The target is a DUF6843 domain-containing protein from Flavobacteriaceae.

Target sequence: MPLERTVKYLIILTSILLFSCSNSATDTITLIPDGYTGPVKISLCDGKGKEEKLENGKRIYEIDTNGLLITKFKAEFGWQFNKYYYVKDNNRQEIRFLNFYDKDVKFDKDSVYVFGEQHSGTGSKTDSTGTYQTCPIITFYVGKYKNVEKKMHDLTMFSFKTTELINEK

Starting binder sequence: MKIYDIDLEGKRYIVYVAKDENGKYPVKVSVGDVSQHFFNLSEDEVKKLLKNFKEFVEILEKFGFRLYRRR

In silico complex, binder last:
């Protein structure tokens, strides 16, 4: 290759690397009870809830049989990779993530997927004693990719039913 | 649960409004996979939010949609 092309590629690569470092978040592994289907809600309560658990530098989110986790982890901005597993007798079986925002996504109607994932920032709750901040949450549905409108409705209602405050006053 | 689909300045906002057992209104405002939750709103507060949605979103975008994830 000509020397001028090589220098141009090095400049471009250096620029890309500099931008990539500013938006990283910790990768995650979410563990779901075998046989669970339904909505899931992870409350990231920054010092409140279940102890922070790491595995090879990745966050472990252990979901209970009600589809819930309240964890001491703080919500993070940035790029991350997420893996989802059913857990049975210390064995993990991966659940595929289905990005239903992708127009070309293909799926097996009889397979279980994780879909409809959303991240909510710090919320608010007001009562007669004041305004309080609610924990950031991650929500998604685990199940077959059918009746999606109803499942997303159920997921949203689920996200409303249990709220955790960051700071109690 | 009521769902409002609002196009505003090139973005599609979905607003979910429910009524809880105490007669208060939990609300979720979302754009794609990012959202924000507001709990214990009164009926009048929900009406004001919807009537003044552009102003509300300008505040929300400035201070509320900072949490995101990507694959």
């Amino acid at each position: 290759m000509p020397l001028e092309r090589t220098v141009k590629y090095l400049i471009i690569l250096t620029s890309i690397l500099l931008f990539s470092c500013s938006n990283s978040a910790t990768d995650t592994i979410t563990l779901i009870p075998d046989g669970y289907t339904g909505p899931v809600k992870i409350s990231l309560c920054d010092g409140k809830g279940k102890e922070e658990k790491l595995e090879n530098g990745k966050r472990i989110y252990e979901i209970d049989t009600n589809g819930l986790l309240i964890t001491k982890f703080k919500a993070e901005f940035g790029w991350q990779f997420n893996k989802y597993y059913y857990v049975k007798d210390n064995n993990r079986q991966e659940i595929r993530f289905l990005n239903f925002y992708d127009k070309d996504v293909k799926f097996d109607k009889d397979s279980v997927y994780v879909f409809g994932e959303q991240h909510s920032g710090t919320g608010s709750k007001t009562d007669s004693t004041g305004t309080y901040q609610t924990c950031p949450i991650i929500t998604f549905y685990v199940g077959k990719y059918k009746n999606v409108e109803k499942k997303m409705h159920d997921l949203t209602m689920f996200s409303f039913k249990t709220t955790e405050l960051i700071n109690e006053k | 649960m009521k769902i409002y689909d609002i196009d505003l300045e090139g973005k599609r906002y979905i607003v979910y409004v429910a009524k809880d057992e105490n007669g208060k209104y939990p609300v979720k405002v979302s754009v794609g996979d990012v959202s924000q939750h507001f709990f214990n709103l009164s009926e009048d507060e929900v009406k004001k939010l919807l009537k003044n949605f552009k102003e509300f979103v300008e505040i929300l975008e400035k201070f509320g949609f900072r949490l995101y994830r990507r694959r």

All structures and binding effects described here are computed, not measured.

Problem: What happens when the binder has tyrosine in place of Phe39 and phenylalanine in place of Leu67?

Solution: Predicted binding is weaker, so the starting design remains the reference. Phe39, on the binder's fourth strand, pairs its backbone with target Ser124 and nestles against Lys125, Thr134, Phe160 and Thr163. The mutant docks differently, with Tyr39 hydrogen-bonding to target Asn82 and Glu117, while loop position 67 loses target Phe77. The added hydroxyl may suit the original site poorly.

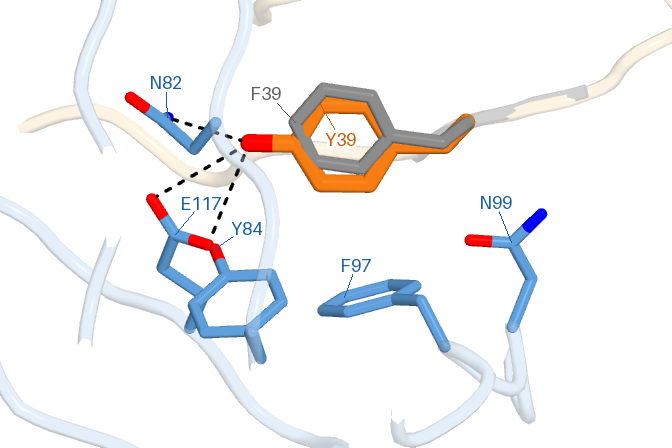
Tyrosine in place of Phe39 near target Asn82, Phe97 and Glu117, overlaid on the new pose, with the old side chain gray, the new one orange and target residues blue. Here and below, any dashes link polar atoms that lie close in one sampled model; the text counts only contacts that most of the models share.

Problem: What about threonine in place of Gln36 and glutamine in place of His37, both on that strand?

Solution: Predicted binding is about the same, and the reference stays. Gln37 preserves histidine's bonds to target Ser124 and Ser159 and its packing on Phe160, but lets go of Ser120 and Ile137. Thr36 gives up target Gly121, while binder Asn40 gains packing on target Thr126. The retained contacts may be enough.

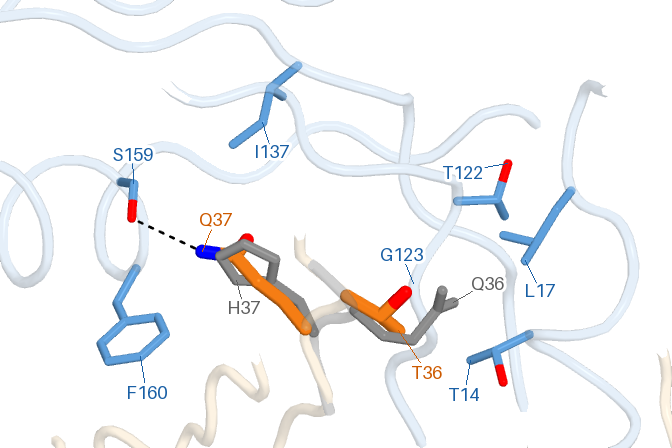
Thr36 and Gln37, overlaid near target Thr122, Ser159 and Phe160.

Problem: How does the binder fare with lysine in place of both Tyr16 and Arg66?

Solution: It is expected to be a much weaker binder. In the reference, second-strand Tyr16 rests on the target helix at Thr156, and loop residue Arg66 lies against target Phe77. Lysine lacks the flat surface of either, a possible cause, but the mutant cannot be placed reliably enough to tell.

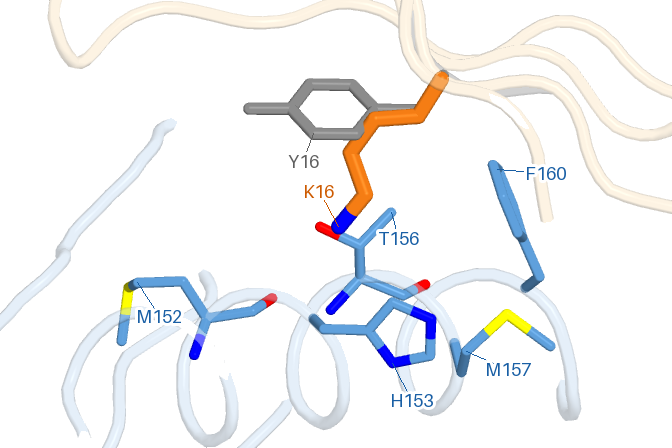
Lysine in place of Tyr16, overlaid near target Thr156 and Phe160.

Problem: What follows from aspartate in place of Phe39 and serine in place of Arg70?

Solution: The pair is computed to be strongly unfavorable, with no dependable binding mode. Arg70, in the binder's tail, only grazes target Trp79, Gln80 and Asn82. Phe39 is the likelier loss, since a short, charged side chain cannot reproduce its broad packing around target Phe160.

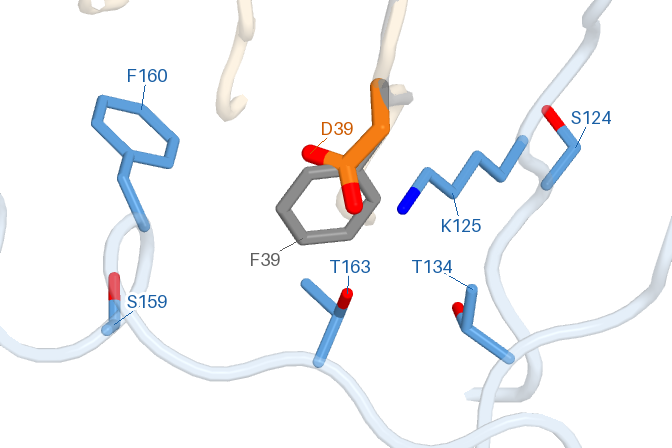
Aspartate in place of Phe39, overlaid near target Lys125, Thr134 and Phe160.

Problem: Can the binder take valine in place of Ala18 and glutamate in place of Lys28?

Solution: Predicted binding is far weaker, and the mutant's position is uncertain. Ala18, in a loop, sits against target Met157 and Phe160, where valine may be crowded. Third-strand Lys28 hydrogen-bonds to target Gln118 and Thr156 and lies along Phe160. Glutamate is shorter and normally accepts hydrogen bonds where lysine donates them. Either mutation could be responsible.

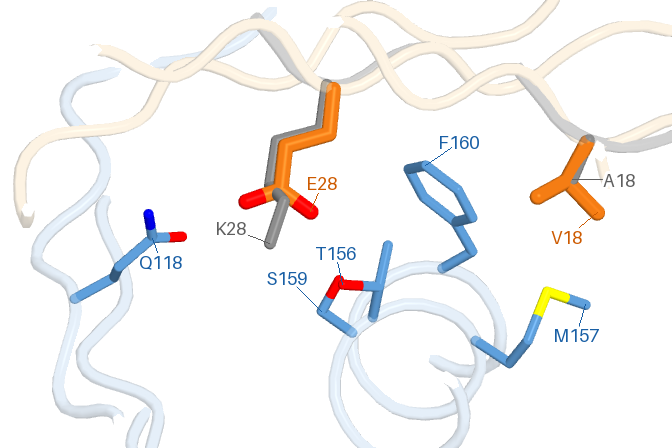
Val18 and Glu28, overlaid near target Gln118, Thr156 and Phe160.

Problem: What is the effect of threonine in place of Phe38 with lysine in place of Arg66?

Solution: A much weaker binder is expected, with no reliable docking. Fourth-strand Phe38 merely brushes target Ser124, so its contacts explain little. Lys66 has now appeared in two sharply weakened mutants, which casts suspicion on losing arginine against target Phe77, though it is never tested alone.

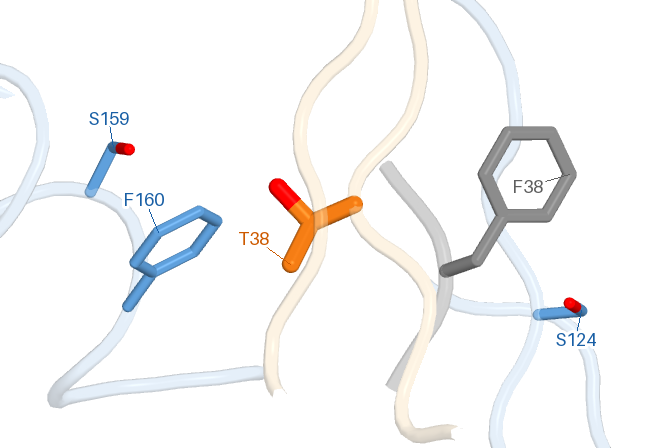
Threonine in place of Phe38, overlaid near target Ser124 and Phe160.

Problem: How do leucine in place of Met1 and glutamate in place of Asn40 affect the binder?

Solution: They are computed to be unfavorable. The terminal Met1 spans target His153, Thr156 and Met157, whereas the shorter leucine misses Thr156. In the loop after the fourth strand, Glu40 forms a salt bridge with target Lys125 but loses asparagine's hydrogen bond to the Thr126 backbone. The new charge pair apparently cannot offset the losses.

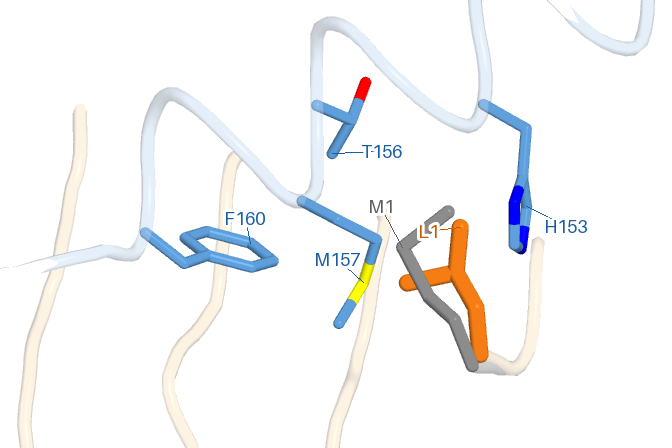
Leucine in place of Met1 beside target His153, Thr156 and Met157.

Problem: What comes of valine in place of Ser35 and phenylalanine in place of Tyr68?

Solution: Predicted binding is much weaker, and no trustworthy arrangement emerges. Ser35 pairs its backbone with target His119 and Gly121 and hydrogen-bonds to Ser120. A branched side chain may not fit where these strands meet. Tyr68, which lies on target Phe77, keeps its ring but loses its hydroxyl.

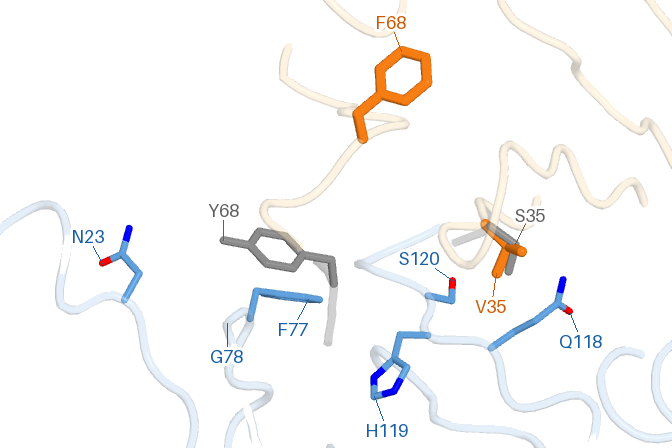
Val35 and Phe68 with target Phe77, His119 and Ser120.

Problem: Is there room for lysine in place of Pro26 and glutamate in place of Asp33?

Solution: This mutant is expected to be a far weaker binder, and where it sits is unclear. In the reference, Pro26 leans on target Phe160 and Asp33 pairs its backbone with target His119. Proline and aspartate often shape turns, so longer, more flexible residues might unsettle these binder loops.

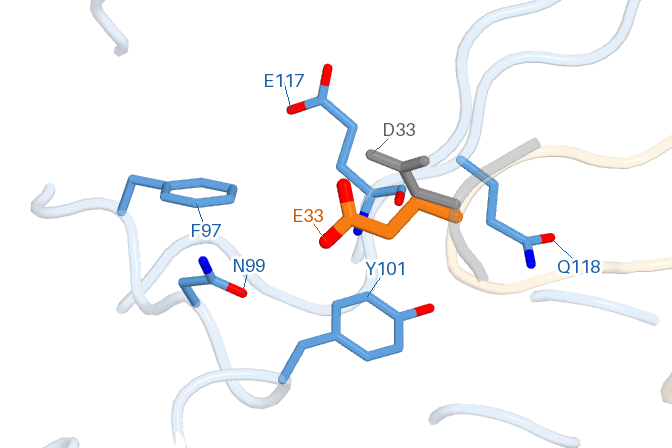
Glutamate in place of Asp33, overlaid near target Tyr101 and Gln118.

Problem: What if the binder carries threonine in place of Met1 and histidine in place of Asn40?

Solution: The combination is computed to be highly unfavorable and yields no convincing complex. Threonine is probably too short and polar to cover methionine's patch on the target helix. Histidine, meanwhile, brings a bulky ring to where Asn40 meets target Lys125 and Thr126.

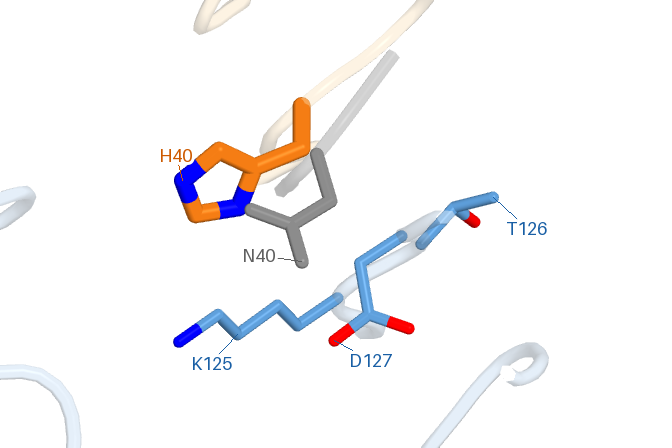
Histidine in place of Asn40 near target Lys125 and Thr126.

Problem: How about serine in place of Ala18 and valine in place of Phe39?

Solution: Predicted binding is weaker. Ser18 retains alanine's contacts with target Met157 and Phe160. Val39 still pairs with target Ser124 and touches Lys125, but no longer reaches Thr134, Phe160 or Thr163. This suggests that position 39 needs size as well as hydrophobicity.

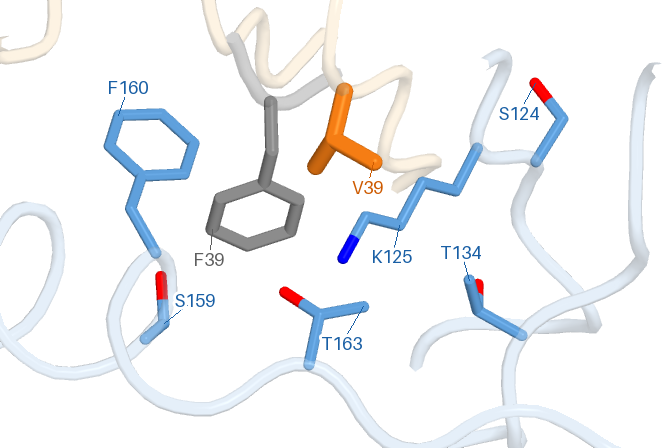
Valine in place of Phe39 near target Ser124, Lys125 and Phe160.

Problem: What do histidine in place of Val27 and leucine in place of Gln36 do?

Solution: The mutant is expected to be a much weaker binder, with no credible placement. Third-strand Val27 has only slight contact with target Phe160, and Gln36 rests on target Gly121. These modest contacts hardly explain the drop, although a polar ring at 27 might disturb the binder's own fold.

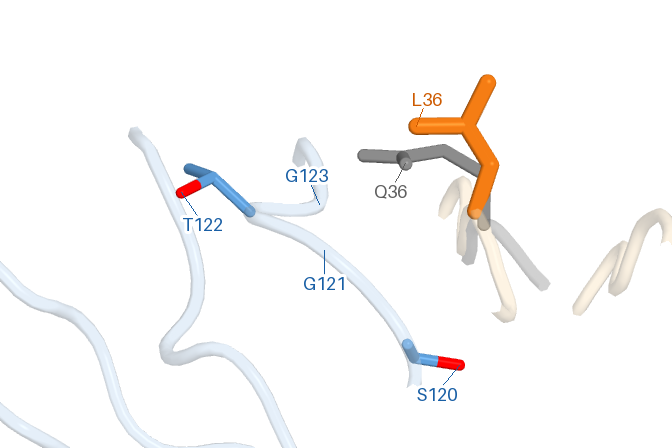
Leucine in place of Gln36, overlaid near target Gly121 and Thr122.

Problem: What results from alanine in place of Ser35 and glycine in place of Asn40?

Solution: Predicted binding is stronger, and this mutant becomes the reference. Ala35 keeps the backbone pairing with target His119 but drops the bonds to Ser120 and Gly121. Gly40 gives up target Lys125 and only skims Thr126, yet its neighbor Phe39 gains a backbone hydrogen bond to Thr126. Smaller residues may let the strand pairing extend, consistent with the weaker predictions for Val35, Glu40 and His40, though neither mutation can be credited alone.

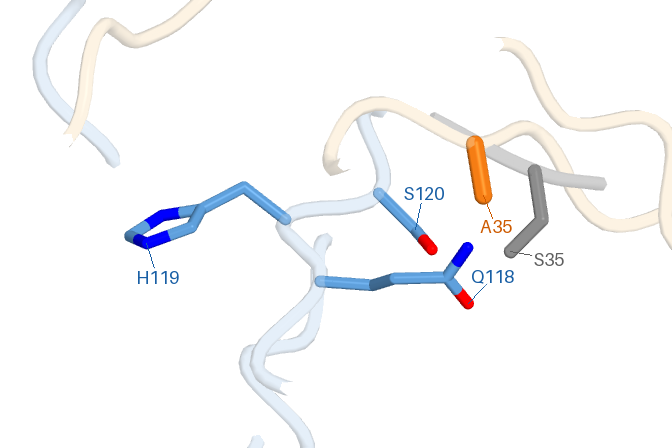
Alanine in place of Ser35 beside target His119 and Ser120.

Problem: How does this reference respond to leucine in place of Gln36 and valine in place of Phe38?

Solution: The pair is computed to be roughly neutral and is not kept. Leu36 trades target Gly121 and a hydrogen bond to Thr122 for packing on Thr14. Val38 loosens the contact Phe38 now makes with target Leu10. Binder Tyr16 also loses packing on target Phe160, and Phe39 on Ser124. Leucine's tolerance here hints that His27 caused the earlier drop, although the reference differs.

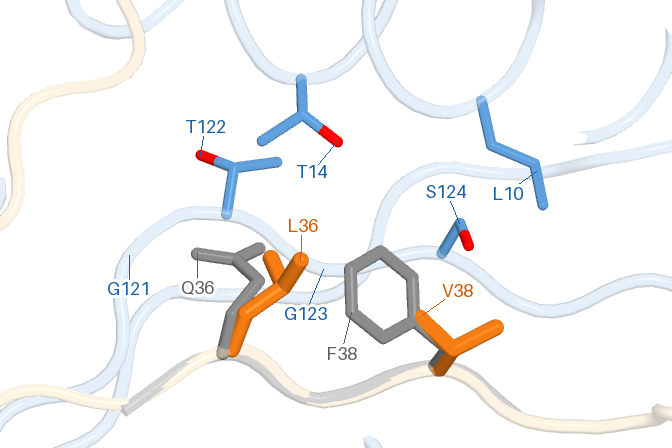
Leu36 and Val38 with target Leu10, Thr14 and Thr122.

Problem: What about the binder's helices, with phenylalanine in place of Leu49 and glutamine in place of Glu55?

Solution: Predicted binding is essentially unchanged, so the reference holds. Leu49 hardly meets target Leu3, and Glu55 lies near the like-charged target Glu4. Neither replacement makes a lasting contact, and removing the possible repulsion brings no evident gain.

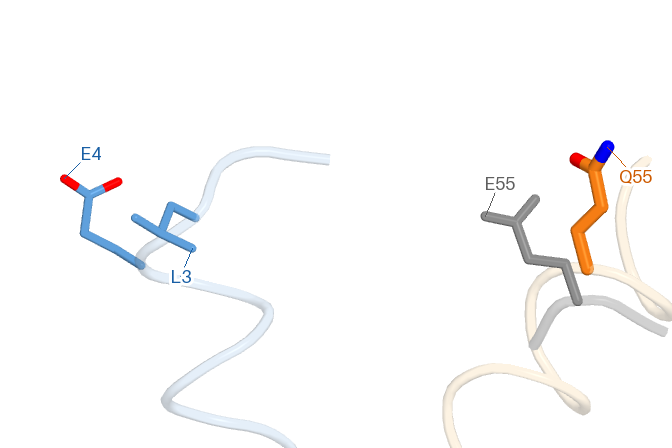
Glutamine in place of Glu55 near target Leu3 and Glu4.

Problem: And leucine in place of Lys48, again with phenylalanine in place of Leu49?

Solution: An equally strong binder is expected, and neither mutation is retained. Lys48 touches target Pro2 and Leu3, while leucine keeps only Leu3, and Phe49 just brushes target Leu10. Extra hydrophobic surface on this first helix seems to find little to bury.

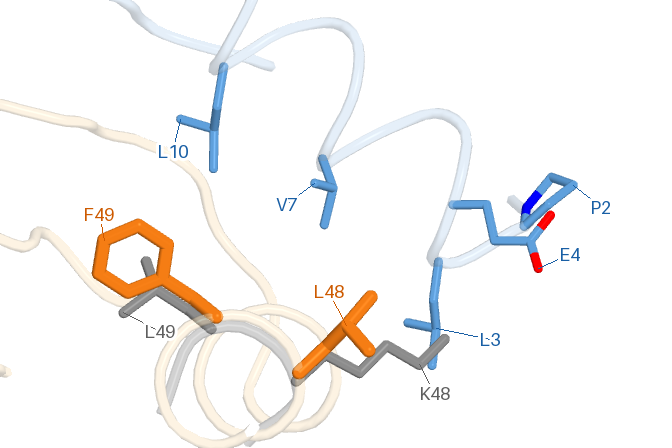
Leu48 and Phe49 with target Pro2, Leu3 and Leu10.

Problem: What happens in the tail with isoleucine in place of Leu67 and tyrosine in place of Arg70?

Solution: Predicted binding stays about level, leaving the reference in place. Neither residue at 67 steadily engages the target. Arg70 now hydrogen-bonds to target Asn82 and Tyr84 and forms a salt bridge with Glu117, all of which tyrosine forfeits. The contacts do not explain the tie, though the tail may simply be mobile.

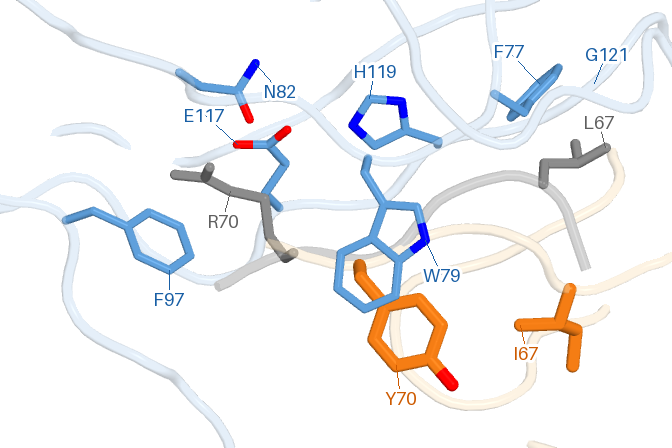
Ile67 and Tyr70 with target Trp79, Asn82 and Glu117.

Problem: How does tryptophan in place of Ile59 fare alongside histidine in place of Tyr68?

Solution: They are computed to make little difference and are not adopted. On the binder's second helix, Trp59 keeps target Ile11 but loses Val7. His68 retains target Phe77 while releasing Glu76 and His119. The lost contacts appear to be peripheral.

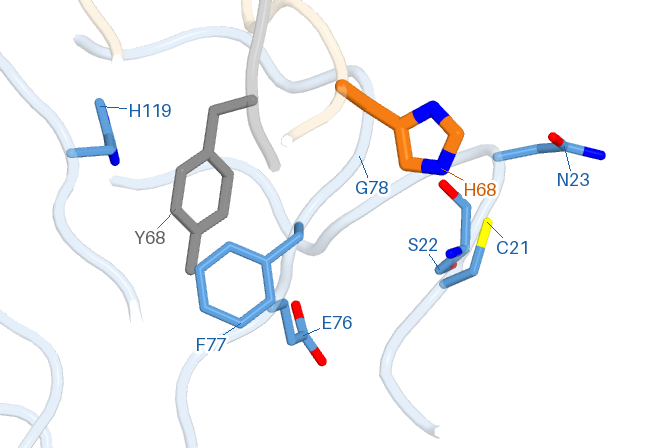
Histidine in place of Tyr68 near target Glu76, Phe77 and His119.

Problem: What is the effect of glutamate in place of Gly32 and tyrosine in place of His37?

Solution: The mutant is expected to be a stronger binder and becomes the reference. In the loop before the fourth strand, Glu32 preserves glycine's backbone bonds to target Tyr101 and Gln118 and adds packing on Tyr101. Tyr37 keeps the bonds to target Ser124 and Ser159 and the contacts with Ile137 and Phe160. It loses the hydrogen bond to Ser120 but now packs on both Ser120 and Ser159. The larger ring may fill this partly polar site better, though Glu32 could equally account for the gain.

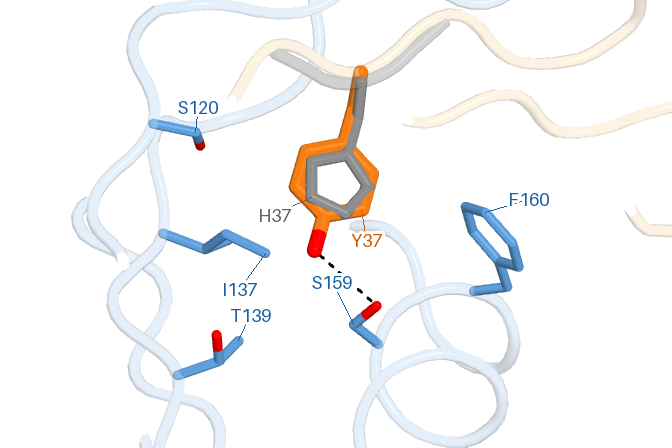
Tyrosine in place of His37 among target Ser120, Ile137, Ser159 and Phe160.

This last mutant is the best design overall, carrying Glu32, Ala35, Tyr37 and Gly40. Its predicted binding is far stronger than that of the starting design, and its interface is modelled with confidence.

Final binder sequence: MKIYDIDLEGKRYIVYVAKDENGKYPVKVSVEDVAQYFFGLSEDEVKKLLKNFKEFVEILEKFGFRLYRRR

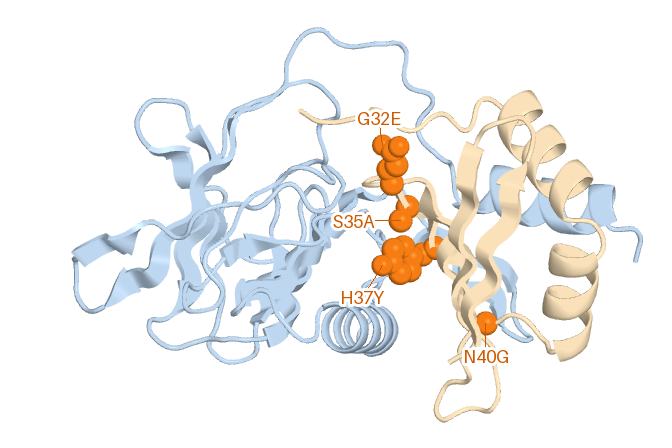
The final complex, with the target pale blue, the binder pale orange and side chains that differ from the start as orange spheres.

The predictions favor a binder strand that pairs with the target backbone from His119 to Thr126, with small residues at binder positions 35 and 40, tyrosine at 37 and phenylalanine at 39. Glutamate at 32 adds contact with target Tyr101. They also favor covering the target helix around Thr156, Met157 and Phe160 with the binder's long Met1, aromatic Tyr16, compact Ala18 and Pro26, and hydrogen-bond donor Lys28. The binder's helices and tail positions 67 and 70 look more forgiving, though Arg66 seems worth keeping.

Since every mutation is tested with a partner, the cautions are inferences. The predictions argue against shrinking Phe39 or making it polar, adding bulk at 35 or 40, reversing the charge at 28, and giving up packing on the target helix.